Scientist: Our target is an AsnC-family transcriptional regulator from Actinomycetes.

Target sequence: MAEALGIAPSTCLERVRALRQRGILTGFHADVDLAAIGRGLQAMIAVRVRPPTRSVIEAFRDFVERMPEVVSVFVLTGPDDFLIHVAVRDTDHLHAVVLDKLTKRPELADVRTSIVFDHRRKRVVRPS

Starting nanobody: QVQLVESGGGSVQAGGSLRLSCAASGSTSGIYSMGWYRQAPGKQRELVAAITSSGKTDYADFVKGRFTISRDNAKNTVYLQMNSLKPEDTAVYYCKAVTFTGGLEEEYRYYWGQGTQVTVSS

Computed backbone of the complex, before any changes:
Amino acid sequence: MAEALGIAPSTCLERVRALRQRGILTGFHADVDLAAIGRGLQAMIAVRVRPPTRSVIEAFRDFVERMPEVVSVFVLTGPDDFLIHVAVRDTDHLHAVVLDKLTKRPELADVRTSIVFDHRRKRVVRPS
Amino acid sequence: QVQLVESGGGSVQAGGSLRLSCAASGSTSGIYSMGWYRQAPGKQRELVAAITSSGKTDYADFVKGRFTISRDNAKNTVYLQMNSLKPEDTAVYYCKAVTFTGGLEEEYRYYWGQGTQVTVSS
């Protein structure tokens, strides 16, 4: 049988479910070639909001998370409140994201953008 | 580094018109866009209209063609022509400017005026 005598399909699902219930396996993700989907330009957008209260921070975070261009969002200590990783088609698209979406938010104090020339992500995580 | 002064607010009957002006001074060569926001008592500040240095405009849905934003680049001044005013338009209207600095790191900064009161009586 296809269970290879060692593992039935339903047993494999139970093991995956157990890891998720224990919080060890938090999800499944695929790596995406951003250039292949027409988003070959990456940028980091540093944002400072005013006032930096909990409610303003949470509302802005929720807004940014809904933006299709956003890959990830970091909420920071220090001079900036957010660092937003985006993937866009080109610099015109990047400027449109800032001007048409971010700039309309009344809480913004300043925005700084940097083009990403190289991004490497380490996939192997070892338990300690 | 950019100062904004609003004018043209006041009281008007429903159906009336007002024209707001916002003059920018200081380091104005970097101004990329200007616009108007409003805040009624107990509500959050919301976009009304914005215009870029190239003349591209954006309006909130509630405007419904009643308001028109325009820009005089030579004077660094934006105008908001408000027609067919309703009591719901009663708010403090704020001018906003966005500056852009290019270079190794691109930067957008946001400047606000002190606001001008618009009151529409029924």

Where is the site?

Colleague: It spans a helix, a loop and a strand, along which the nanobody's CDR3 lies. Every structure and binding outcome here comes from computation, not experiment. Numbering is sequential along each chain, with no antibody scheme, and residues are the binder's unless I call them the target's.

Scientist: Is the predicted effect of E to Q at position 106 on affinity positive, negative or null?

Colleague: Strongly negative. In CDR3, E106 hydrogen-bonds to target H95 and T113 and pairs with the latter's backbone. Glutamine keeps the shape without the charge, but the mutant cannot be placed reliably, so the cause is unclear. The starting sequence remains the working design.

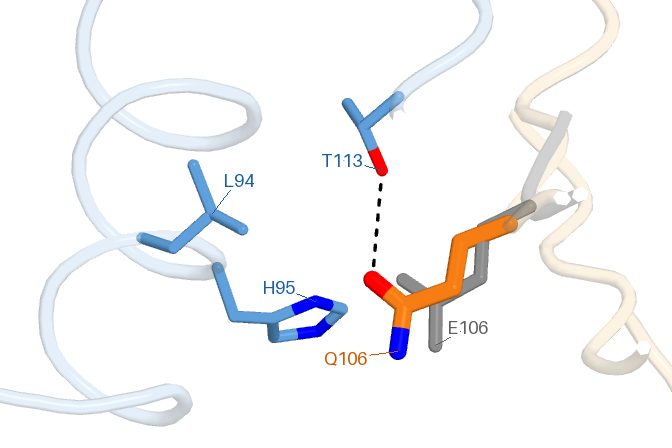
E to Q at position 106, with the old side chain gray, the new orange, and target L94, H95 and T113 blue. Throughout, dashed lines are the polar contacts of just the one model drawn; the text follows the consensus of the predictions, so the two can differ.

Scientist: Is Y to W at position 108 predicted to improve on the working design?

Colleague: Yes, an improvement, and it carries forward. Both CDR3 rings rest against target V98, L99 and V111, with a backbone bond to the last. The larger indole may cover this hydrophobic patch better, though contacts also shift elsewhere.

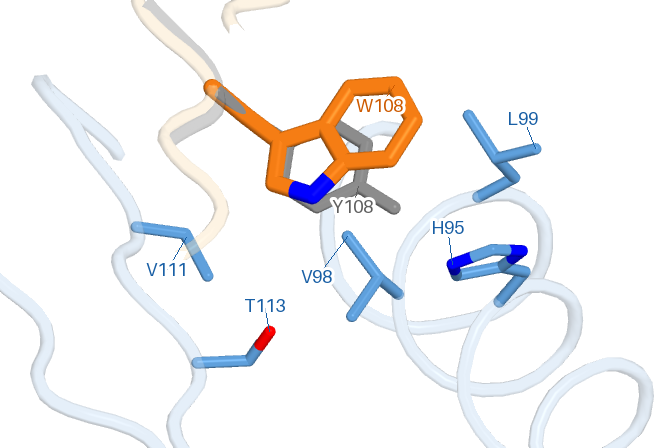
Y to W at position 108, beside target V98, L99 and V111.

Scientist: If built, would a mutant with V to Q at position 98 and W to Y at position 108 beat the working design?

Colleague: Probably not; it is predicted to fall far short. CDR3's V98 sits against target T103, which the polar glutamine only grazes. Tyrosine undoes the previous replacement, and D58 loses its salt bridge to target K104. Both replacements may contribute.

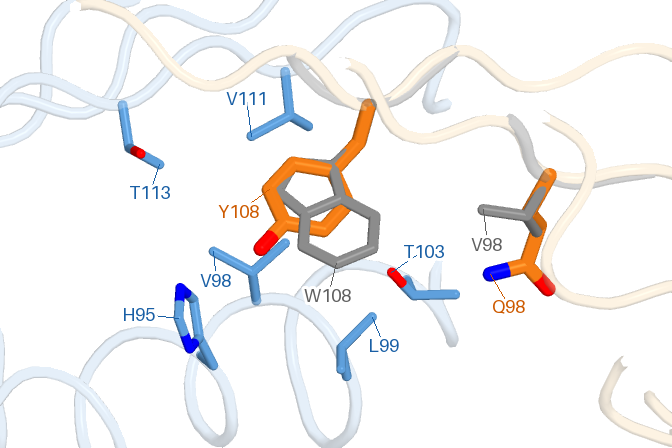
V to Q at position 98 and W to Y at position 108, near target L99, T103 and V111.

Scientist: What affinity change is expected from K to L at position 96 with W to L at position 108?

Colleague: A large decrease, with no dependable binding arrangement. Leucine cannot supply the hydrogen bond from CDR3's K96 to the backbone of target T103, and it offers less surface than tryptophan. Either loss could matter.

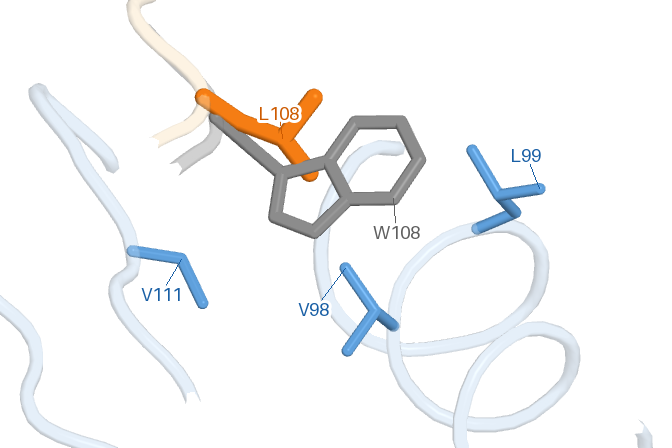
W to L at position 108, laid onto the earlier design's pose beside target V98, L99 and V111.

Scientist: Is E to N at position 105 with W to M at position 108 neutral for binding?

Colleague: No, it is predicted to be very detrimental, and the mutant's placement is uncertain. Asparagine lacks the charge behind E105's salt bridge from CDR3 to target R112, while flexible methionine replaces a broad, rigid ring. Their effects cannot be separated.

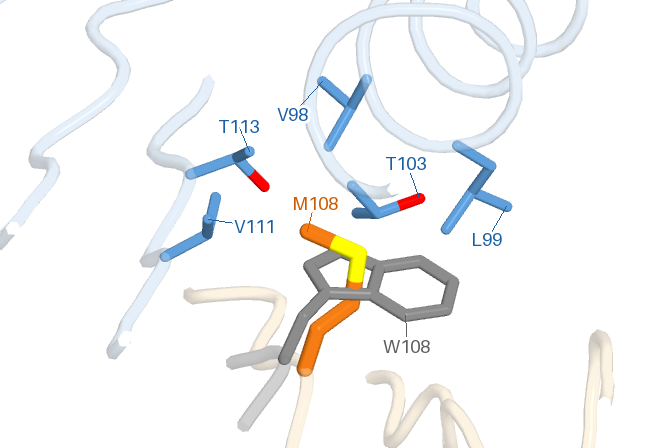
W to M at position 108, near target V98, L99 and V111.

Scientist: Is the computed effect of Y to H at position 32 with E to R at position 107 positive, negative or null?

Colleague: Positive, and both join the working design. In CDR1, histidine keeps tyrosine's contact with target L99. In CDR3, arginine still lies against target R112, despite their like charges, and adds a salt bridge to target D110. That bridge plausibly helps, though neither replacement appears alone.

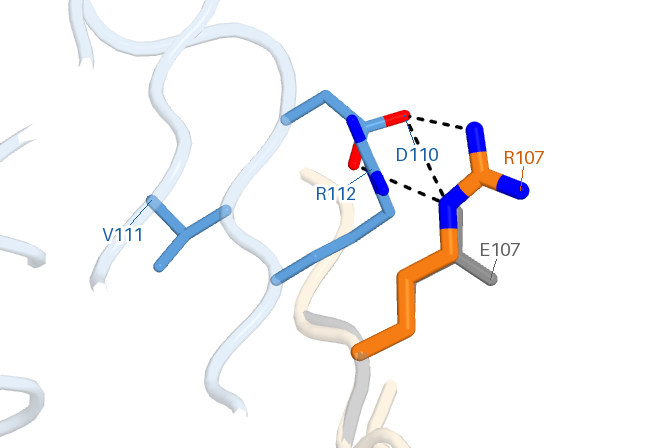
E to R at position 107, beside target D110, V111 and R112.

Scientist: Is H to A at position 32 a predicted improvement?

Colleague: No, a large step backward. Alanine scarcely reaches target L99, and Y110 loses its backbone bond to target A109, although new contacts form with target D100 and K104. Position 32 seems to need more bulk than a methyl group.

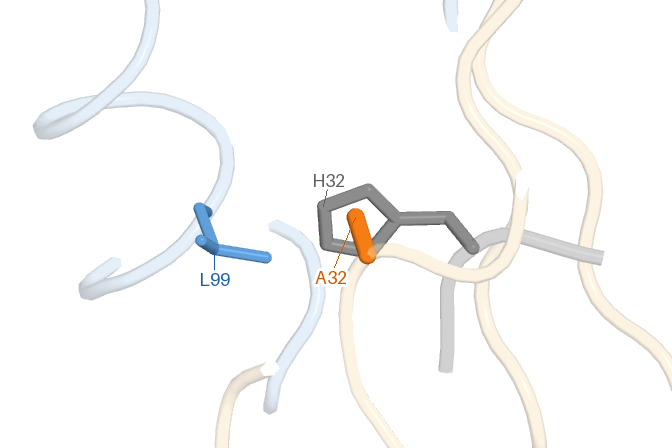
H to A at position 32, beside target L99.

Scientist: Would Y to R at position 110 beat the working design?

Colleague: Probably not; its modelled binding falls short. This CDR3 tyrosine hydrogen-bonds to target T103 and lies across target L108 through V111. Arginine bonds to the backbone of target L108 and A109 but packs only against the latter, suggesting that the ring's broad coverage matters.

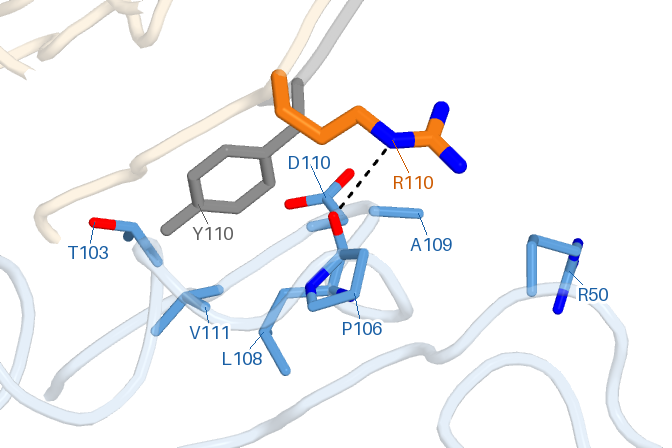
Y to R at position 110, near target T103, L108, A109 and V111.

Scientist: What affinity change is expected from F to V at position 100 with E to Q at position 106?

Colleague: None to speak of, so the working design stays. Neither residue at CDR3 position 100 touches the target consistently. Q106 gives up target H95 but adds a backbone hydrogen bond with target T113. Elsewhere, W108 gains contact with target H95, while E105 loses its salt bridge. Gains and losses may cancel.

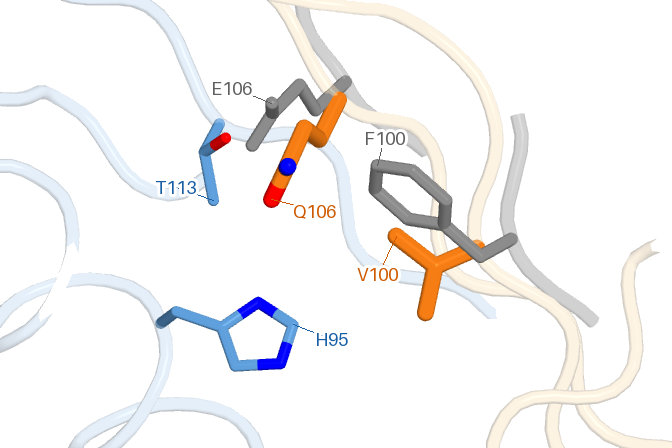
F to V at position 100 and E to Q at position 106, with target H95 and T113.

Scientist: Is L to G at position 104 with E to Q at position 106 neutral?

Colleague: No, it is predicted to be detrimental. CDR3 position 104 only brushes target T113 either way. Q106 keeps the backbone pairing but loses target H95, with nothing gained elsewhere. Glycine might also loosen the loop.

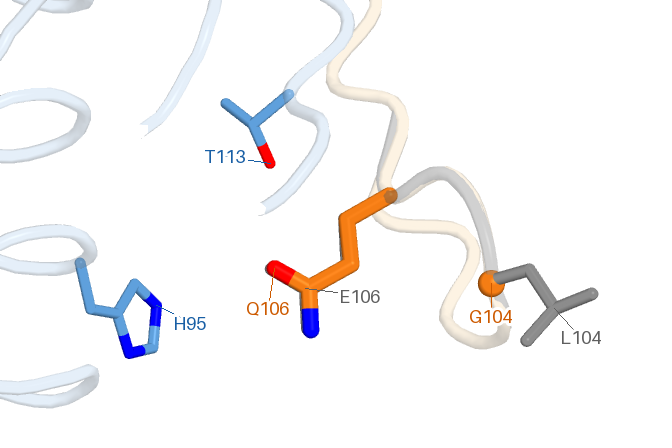
L to G at position 104 and E to Q at position 106, with target H95 and T113.

Scientist: Is the predicted effect of W to F at position 108 positive, negative or null?

Colleague: Negative. Phenylalanine keeps the same hydrophobic partners and backbone bond, but binder V98 loses contact with target T103. As with tyrosine, the smaller ring probably fills the site less well.

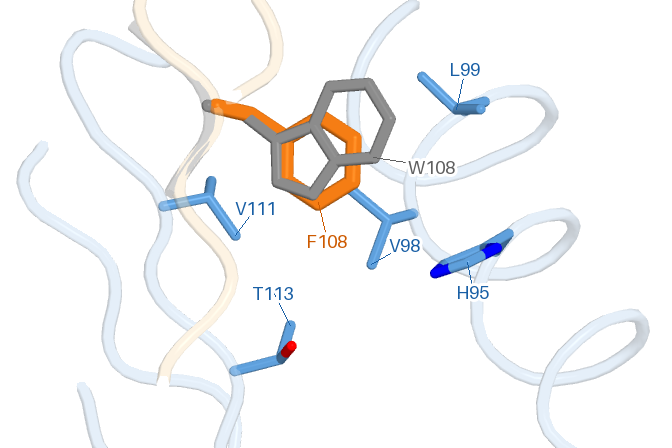
W to F at position 108, beside target V98, L99 and V111.

Scientist: Is R to H at position 109 predicted to be an improvement?

Colleague: No, a step backward. Both CDR3 side chains touch target D110, and histidine adds a hydrogen bond to it, but R107 loses its salt bridge there. This acidic spot may prefer positive partners to a mostly neutral histidine.

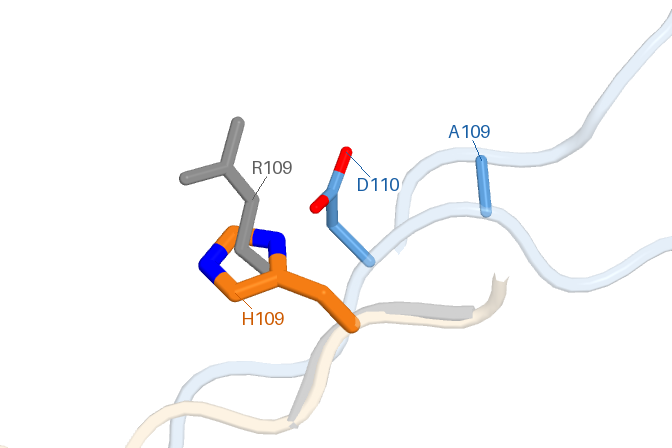
R to H at position 109, beside target A109 and D110.

Scientist: If built, would a mutant with D to S at position 58 and E to V at position 106 beat the working design?

Colleague: Probably not; it is expected to fall far short, and no reliable complex emerges. Serine removes the CDR2 charge that pairs with target K104, and valine cannot reproduce glutamate's hydrogen bond to target H95. Either replacement, or both, could be responsible.

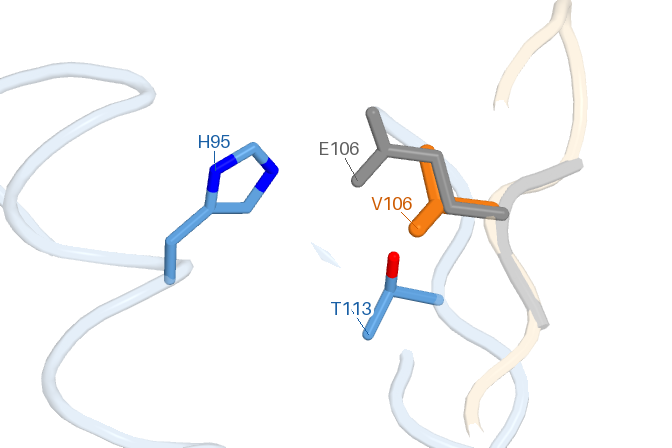
E to V at position 106, near target H95 and T113.

Scientist: What affinity change is expected from Y to L at position 110?

Colleague: A decrease. Leucine still touches target T103, L108 and A109, but loses the hydroxyl's hydrogen bond and the contacts with target D110 and V111. Hydrophobicity alone apparently cannot substitute for tyrosine's reach and polar tip.

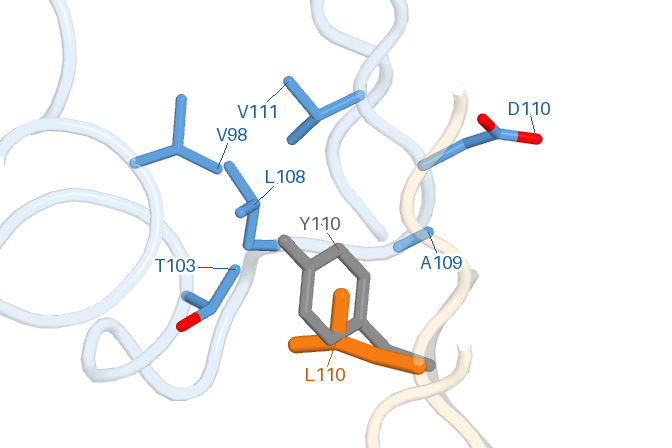
Y to L at position 110, near target T103, L108, A109, D110 and V111.

Scientist: Is combining S to A at position 33, F to V at position 100 and E to Q at position 106 neutral?

Colleague: No, it is predicted to be beneficial, and all three carry forward. Positions 33 and 100 make no lasting target contact before or after. Q106 again trades target H95 for another bond with target T113, and E105's salt bridge and Y110's backbone pairing disappear. Now, however, H32 rests against target H95 and hydrogen-bonds to it. Because the other two replacements together are about neutral, A33 appears to make the difference in this setting, perhaps by repositioning its CDR1 neighbor.

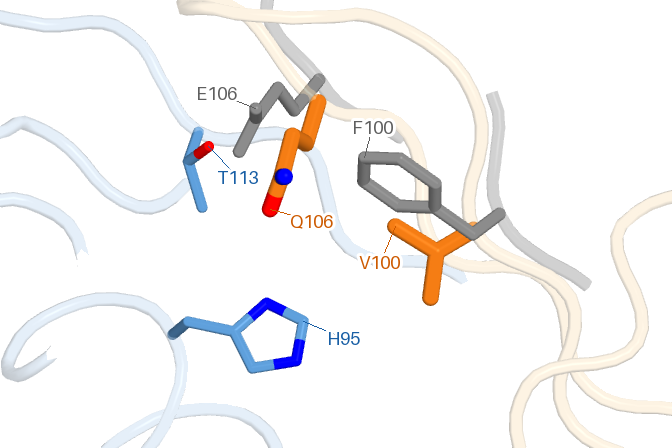
F to V at position 100 and E to Q at position 106, with target H95 and T113.

Scientist: Which design is best overall?

Colleague: That mutant, which carries H32, A33, V100, Q106, R107 and W108 and is predicted to bind far better than the start.

Its sequence: QVQLVESGGGSVQAGGSLRLSCAASGSTSGIHAMGWYRQAPGKQRELVAAITSSGKTDYADFVKGRFTISRDNAKNTVYLQMNSLKPEDTAVYYCKAVTVTGGLEQRWRYYWGQGTQVTVSS

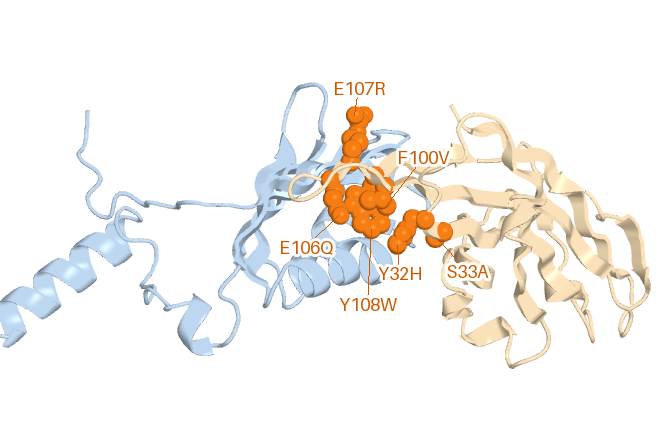
The whole final complex, with the target pale blue, the binder pale orange, and side chains that differ from the start as orange spheres.

Scientist: What does this target want from a binder?

Colleague: The predictions favor a CDR3 that pairs backbones with target V111 and T113 and presents two aromatics: tryptophan at 108 for the hydrophobic patch, and tyrosine at 110 reaching target T103. They also favor arginines at 107 and 109 near target D110, and a ring at 32 against target L99, with alanine beside it. The best design keeps K96 and V98 against target T103, D58 opposite target K104, and framework contacts around target K104 and P106.

They argue against shrinking positions 32 or 108, or exchanging Y110 for arginine or leucine. Glutamine at 106 calls for caution: it fares very poorly alone in the starting sequence yet belongs to the best design, so its value appears to depend on the residues that accompany it.